The binder, a nanobody, covers a patch of helices and adjoining loops on a bacterial radical SAM protein, where small nonpolar side chains lie among acidic residues and an arginine. All structures and binding effects here are predicted and could be wrong.

Target sequence: MGLQVPLVYNTSGYDSTASLKELNGVINIYLPDLRYASDKWAKKFSHAPDYVVRARQAIKEMYRQVGDLVVDESDVAQTGLIVRHLILPNGLAGIEESLTWLVRELSPTVTVSIMSQYKPMHRAPRIPLLSRKITVDEHETVLQLLTDLGIENGWVQEMGSAEEYLPDFEREGHPFSPVPQGTEDSIPAKVFRGH

Starting nanobody: QVQLVESGGGLVQAGGSLRLSCAASRSDLRIVFMGWYRQAPGKQRELVADITRSGYTIYADSVKGRFTIARDNAKNTAYLQMNSLKPEDTAVYYCNAFYNSGGRTDLWGQGTQVTVSS

Predicted starting complex, target first:
């Protein structure tokens, strides 16, 4: 007997709620990015006007469809929402505002994946506020924020991980057009719970 | 059992000020948000202001610049300073706090009448 794996939708979060409603009952796991809390920075760095409203509406619809992350006995994800966030230097991603919004409007039980290995690539080295990696202090501030907001589900990438996360500030075509990919459609086998 | 103890409120003329206060009966709870909602007759309850443990504040557009929220985490107490009051601020003001106990658990005060006369 072959096992059915969950269908995973890996997205920038810049989806229309109308399109998402057509996916109700089809997608098991949503993996949206929540990259910015400021339309100014979203427009400037990713050419995405109205980003904050659109991303938040999309994430709310995803959460309505699939709820909090559910794993099986082997910690394999079965259904639910995982919100991804890449910490940017100088607070440019607005993680406090975004996490505060998630807790207030969804639930403190929401699962988050916090990525810490930003590396300036493409035109980012020439933009002073984006021309460095995050600092240990910036990382520690995020850990404290998760505690203060009562977020206990998810994981935070350790400083010094070999894997780098490269936002595409100069992608041709639609600025937030990530498509589900085979390897990125797979969910990690383990869910980390913070204490 | 945790209760919210509210004080402040009353009748004031337009342009005046009031200060609302709300204390959780247990100071050892790790309350995530404290704040106020208000409800005028015939209207839905709406957010006025919220504040997190870290001091991050959220205000309704209609009160920005006039109202200031603050909290004392050691006492689990929040304060709402309401300046430049307008007749449209007239409502019952409900203190709200929540904490995570396997999900969002909300606490609500009984409500405090604020009446702003013209």
């Amino acid at each position: 007997m072959g096992l059915q794996v969950p269908l995973v939708y890996n997205t920038s979060g810049y989806d229309s709620t109308a399109s998402l409603k057509e996916l109700n009952g089809v997608i098991n796991i949503y993996l949206p990015d929540l990259r910015y809390a400021s339309d100014k920075w979203a427009k400037k760095f990713s050419h995405a006007p109205d980003y904050v409203v659109r991303a938040r509406q999309a994430i709310k619809e995803m959460y309505r469809q699939v709820g909090d992350l559910v794993v099986d006995e082997s910690d394999v994800a079965q259904t639910g929402l995982i919100v991804r966030h890449l910490i940017l230097p100088n607070g440019l991603a607005g993680i406090e505002e975004s996490l505060t919004w998630l807790v207030r409007e969804l639930s403190p039980t929401v699962t988050v994946s916090i990525m810490s290995q930003y590396k300036p690539m493409h035109r980012a080295p020439r933009i002073p506020l984006l021309s460095r990696k995050i600092t240990v202090d910036e990382h520690e501030t995020v850990l404290q924020l998760l505690t203060d907001l009562g977020i206990e589900n998810g994981w935070v990438q350790e400083m010094g991980s070999a894997e780098e996360y490269l936002p595409d500030f100069e992608r041709e075509g639609h600025p937030f057009s990530p498509v589900p990919q085979g390897t990125e459609d797979s969910i990690p086998a383990k869910v980390f719970r913070g204490h | 059992q945790v209760q919210l103890v509210e004080s402040g409120g009353g009748l004031v003329q337009a342009g005046g000020s009031l200060r609302l206060s709300c204390a959780a009966s247990r100071s050892d709870l790790r309350i995530v948000f404290m704040g106020w909602y208000r409800q005028a007759p015939g209207k839905q309850r709406e957010l006025v202001a919220d504040i997190t443990r870290s001091g991050y504040t959220i205000y309704a557009d209609s009160v920005k610049g006039r109202f200031t929220i603050a909290r004392d985490n050691a006492k689990n107490t929040a304060y709402l300073q309401m300046n430049s009051l307008k007749p449209e601020d007239t409502a019952v003001y409900y203190c709200n706090a929540f904490y995570n106990s396997g999900g969002r658990t909300d606490l609500w005060g009984q409500g405090t009448q604020v009446t702003v006369s013209s």

Residues are numbered sequentially along each chain, not by an antibody scheme. Every mutation is in the binder and is made on the best design so far.

Is V32I predicted to give a stronger binder, a weaker one, or no change? A stronger one. In CDR1, Val32 rests against the target's Leu149, while isoleucine also reaches Pro108 and Gly150. Its extra carbon probably fills this nonpolar corner better. The binder's Asp50 and Ile58 also gain packing against target Arg104. V32I is kept.

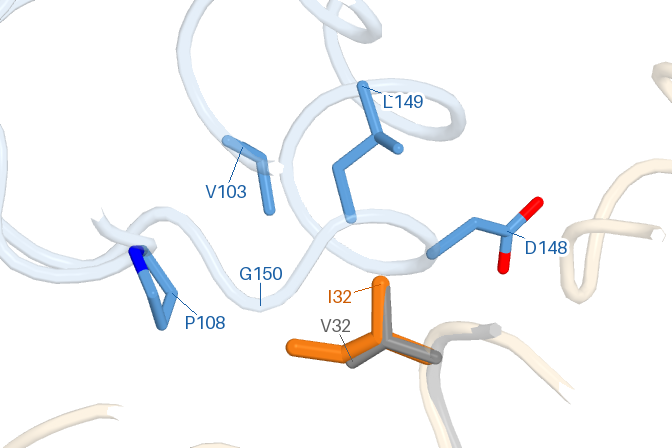
V32I near target Pro108, Leu149 and Gly150, with the old side chain gray, the new one orange and target residues blue. These views use one predicted model apiece and draw its polar contacts as dashes; some don't hold up in repeat predictions, and the text doesn't count them.

Does adding R30H outperform the best design so far in predicted binding? Yes. Arg30 in CDR1 forms a salt bridge with the target's Asp148. Histidine gives that up, but lies against Thr147 and Asp148 and hydrogen-bonds to their backbone. A compact ring may suit this helix end better than a long, mobile charge. R30H is kept.

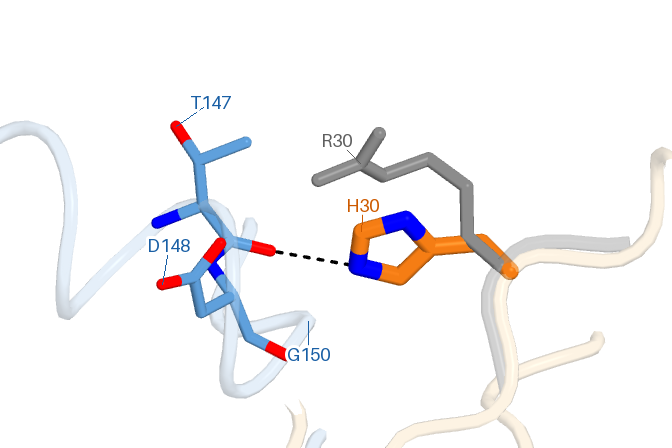
R30H beside target Thr147 and Asp148.

Would you expect F33M to bind more tightly or more loosely? More tightly, in the prediction. Both side chains at this CDR1 position touch the target's Thr100 and Arg104, so flexible, nonpolar methionine may simply fit them better. The binder's Phe98 gains contact with that arginine, while His30 stops packing against Thr147. F33M joins V32I and R30H.

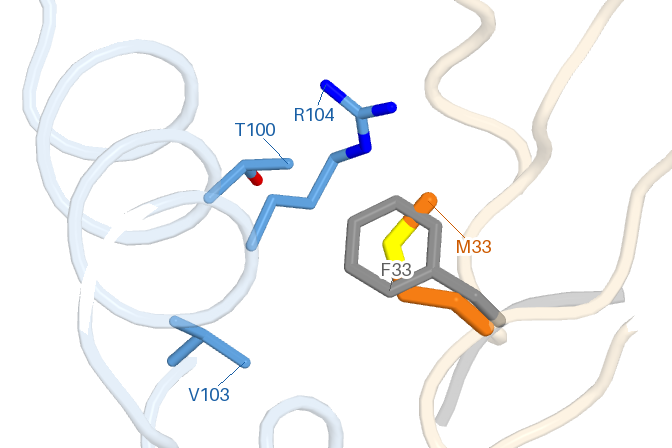
F33M with target Thr100 and Arg104.

Where does M33D belong: stronger, weaker or unchanged? Much weaker, by prediction. Methionine covers the target's Thr100 and Arg104, but with aspartate the binder cannot be placed reliably. Despite the nearby positive charge, the site seems to need nonpolar bulk. Met33 stays.

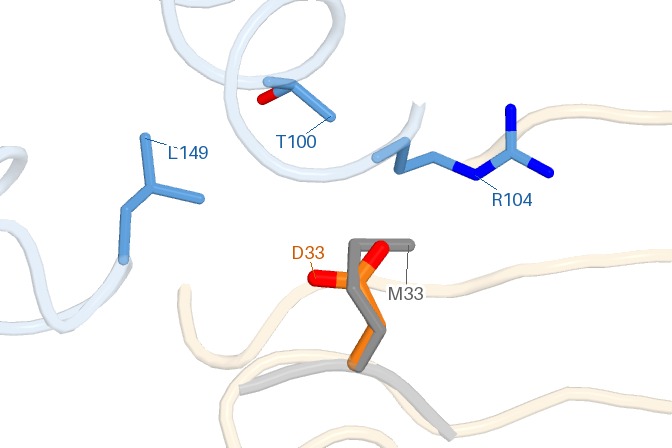
M33D overlaid on the earlier design's pose, near target Thr100 and Arg104.

Does F98M beat the best design so far? No, their predicted binding is alike. Phe98 in CDR3 leans on the target's Val103 and Arg104; methionine touches Val103 and Pro108. The binder's own Arg104 adds a hydrogen bond to the Val103 backbone. Another large hydrophobic residue apparently serves as well, and Phe98 is retained.

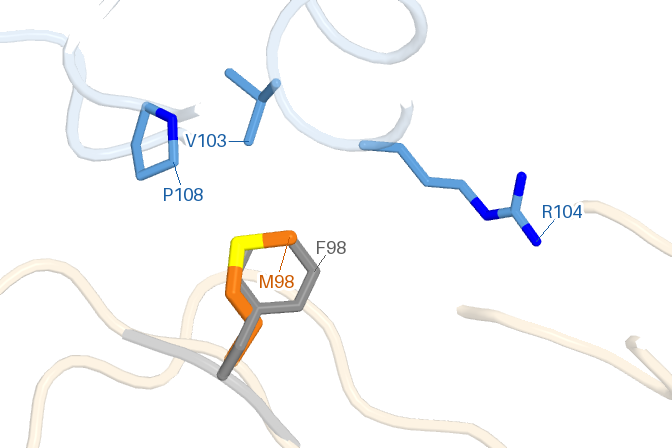
F98M among target Val103, Arg104 and Pro108.

Is binding tighter or looser with R53H? It is predicted to be looser. Either residue at this CDR2 position touches the target's Asp148, and the binder's Thr52 and Ser54 even gain contacts, so the contacts do not explain the decline. Losing a positive charge beside an acid may matter. Arg53 stays.

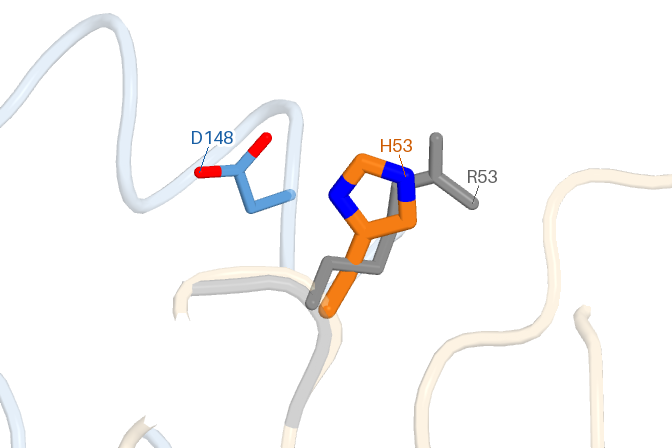
R53H next to target Asp148.

Should F98N be sorted as stronger, weaker or no different? Weaker, as modelled. Asparagine loses phenylalanine's hold on the target's Val103 and Arg104 and finds no lasting partner, probably being too short and polar. Gains by the binder's His30 and Arg104 do not compensate, so Phe98 remains.

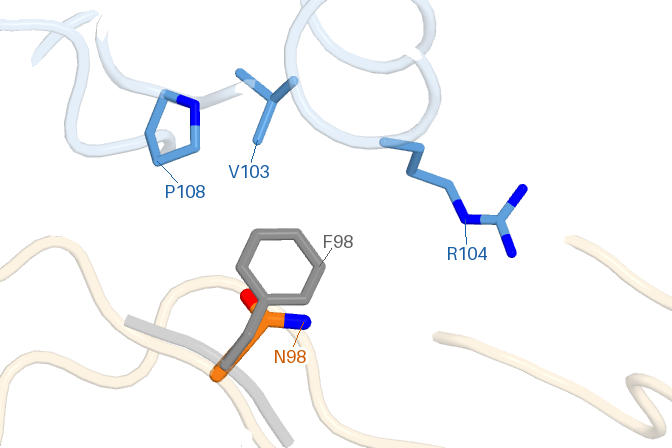
F98N with target Val103, Arg104 and Pro108.

Does I32L improve on the best design so far? No, its predicted binding is far worse. Leucine touches the same target residues as isoleucine: Pro108, Leu149 and Gly150. However, the binder's His30 loses its packing and backbone hydrogen bond with Asp148, while Thr52 gains contacts. Moving the side chain's branch point may shift CDR1. Ile32 stays.

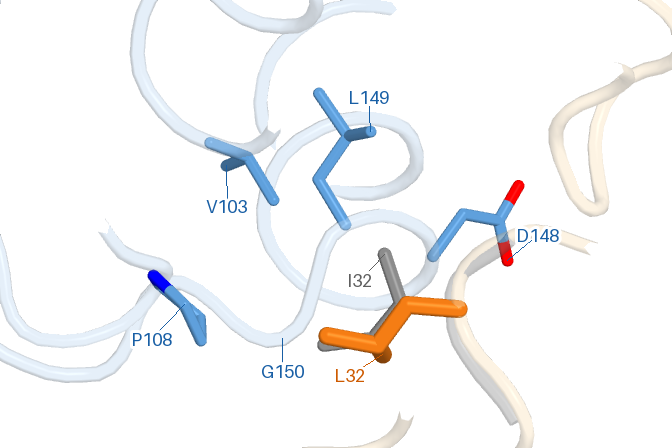
I32L near target Pro108, Asp148, Leu149 and Gly150.

Would Y56E tighten or loosen binding? It loosens predicted binding greatly. Tyr56 in CDR2 lies across the target's Glu96, Glu97 and Thr100. Glutamate gives up that broad contact and brings a negative charge close to Glu96, which likely repels it. The binder's Phe98 also leaves target Arg104. Tyr56 is retained.

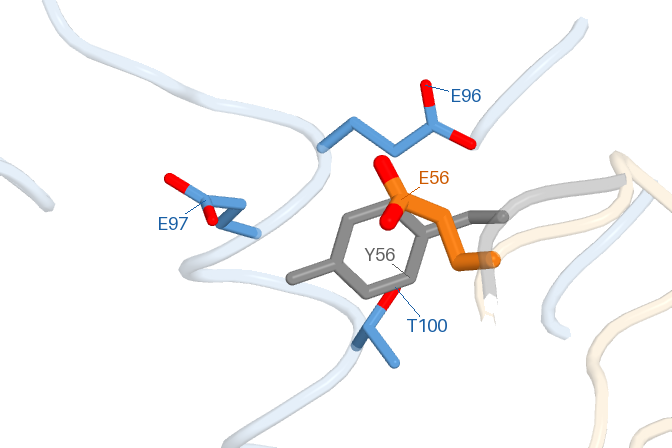
Y56E facing target Glu96, Glu97 and Thr100.

Is the R104I design stronger, weaker or unchanged? Far weaker, in the computation. The binder's Arg104, in CDR3, hydrogen-bonds to the backbone of the target's Arg104 and rests on Pro108. With isoleucine, no dependable binding arrangement emerges, perhaps because it lacks both the reach and the hydrogen-bond donors. The arginine stays.

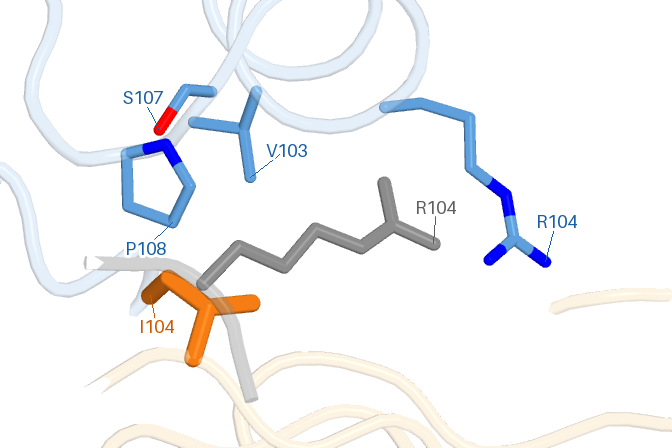
R104I near target Arg104 and Pro108.

Does I58N outperform the best design so far? No, it is predicted to underperform. Both residues at this CDR2 position touch the target's Arg104, but with asparagine the binder's Phe98 loses contact with it. Isoleucine may better support the nonpolar stem of that arginine, and it is kept.

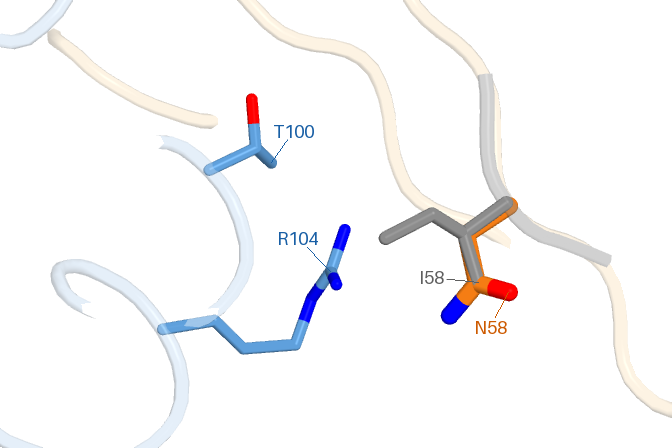
I58N with target Thr100 and Arg104.

Does G103A bind more tightly or more loosely? Neither; predicted binding is about the same. Glycine and alanine at this CDR3 position only graze the target's Thr109, so the added methyl probably has little to do. The binder's Phe98 picks up Pro108 without clear benefit. Gly103 stays.

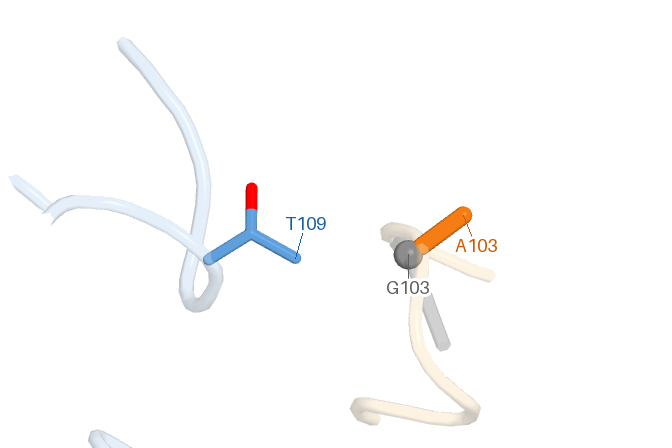
G103A beside target Thr109.

Which describes I32P: stronger, weaker or no change? Weaker, by prediction. Proline keeps the target's Leu149 but loses Pro108 and Gly150, and its ring may constrain CDR1. The binder's Leu47 and Thr52 gain contacts, while Ile58 loses target Arg104. Ile32 remains.

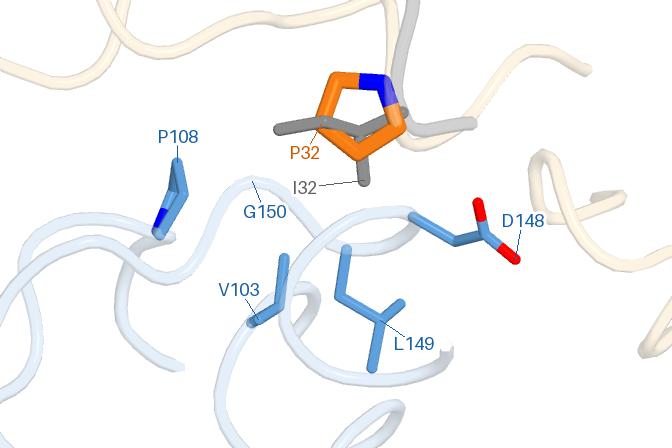
I32P near target Pro108, Leu149 and Gly150.

Does N100D surpass the best design so far? No, it falls far behind in predicted binding. Asn100 in CDR3 touches the target's Pro108 and hydrogen-bonds to the Gly150 backbone; aspartate keeps only the Pro108 contact. It probably cannot replace the amide as a donor, and its charge may be unwelcome near target Glu152. Asn100 stays.

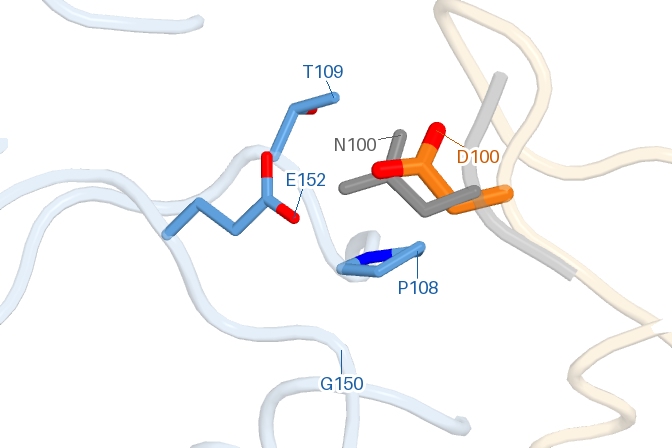
N100D among target Pro108, Gly150 and Glu152.

Is binding tighter or looser with F98G? Much looser, as modelled. Glycine has no side chain to meet the target's Val103 and Arg104, likely leaving a gap and a floppier CDR3. The binder's Thr52 gains contacts, but His30 stops packing against Asp148. Phe98 is kept.

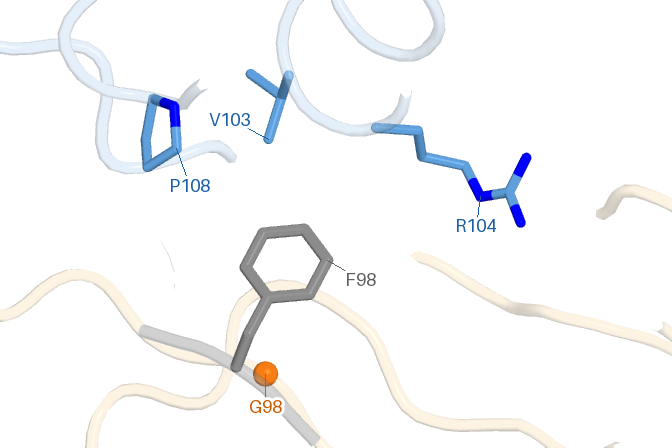
F98G with target Val103, Arg104 and Pro108.

The best design overall carries R30H, V32I and F33M, all in CDR1. It has a confidently modelled interface and is predicted to bind far better than the starting nanobody.

Final nanobody: QVQLVESGGGLVQAGGSLRLSCAASRSDLHIIMMGWYRQAPGKQRELVADITRSGYTIYADSVKGRFTIARDNAKNTAYLQMNSLKPEDTAVYYCNAFYNSGGRTDLWGQGTQVTVSS

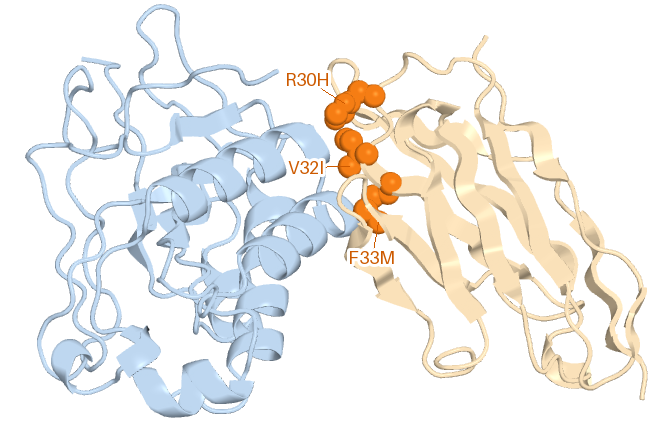
The final complex, with the target pale blue, the binder pale orange and the changed side chains as orange spheres.

For this target, the predictions favor a close-fitting nonpolar center: binder Ile32 against Pro108, Leu149 and Gly150, Met33 over Thr100 and Arg104, phenylalanine or methionine at 98 against Val103, and Ile58 beside target Arg104. Around it, they favor hydrogen bonds to the target backbone from binder His30, Asn100 and Arg104, with Arg53 next to Asp148 and Tyr56 across Glu96 and Glu97. The binder's Tyr37 and Asp50 also engage target Arg104, and Ser54 bonds to Glu96, though none of these is varied.

The predictions argue against acidic residues at binder positions 33, 56 and 100, leucine or proline at 32, small or polar replacements at 98, asparagine at 58, histidine at 53 and isoleucine at 104. Shape appears to matter as much as chemical class, since even leucine cannot stand in for isoleucine.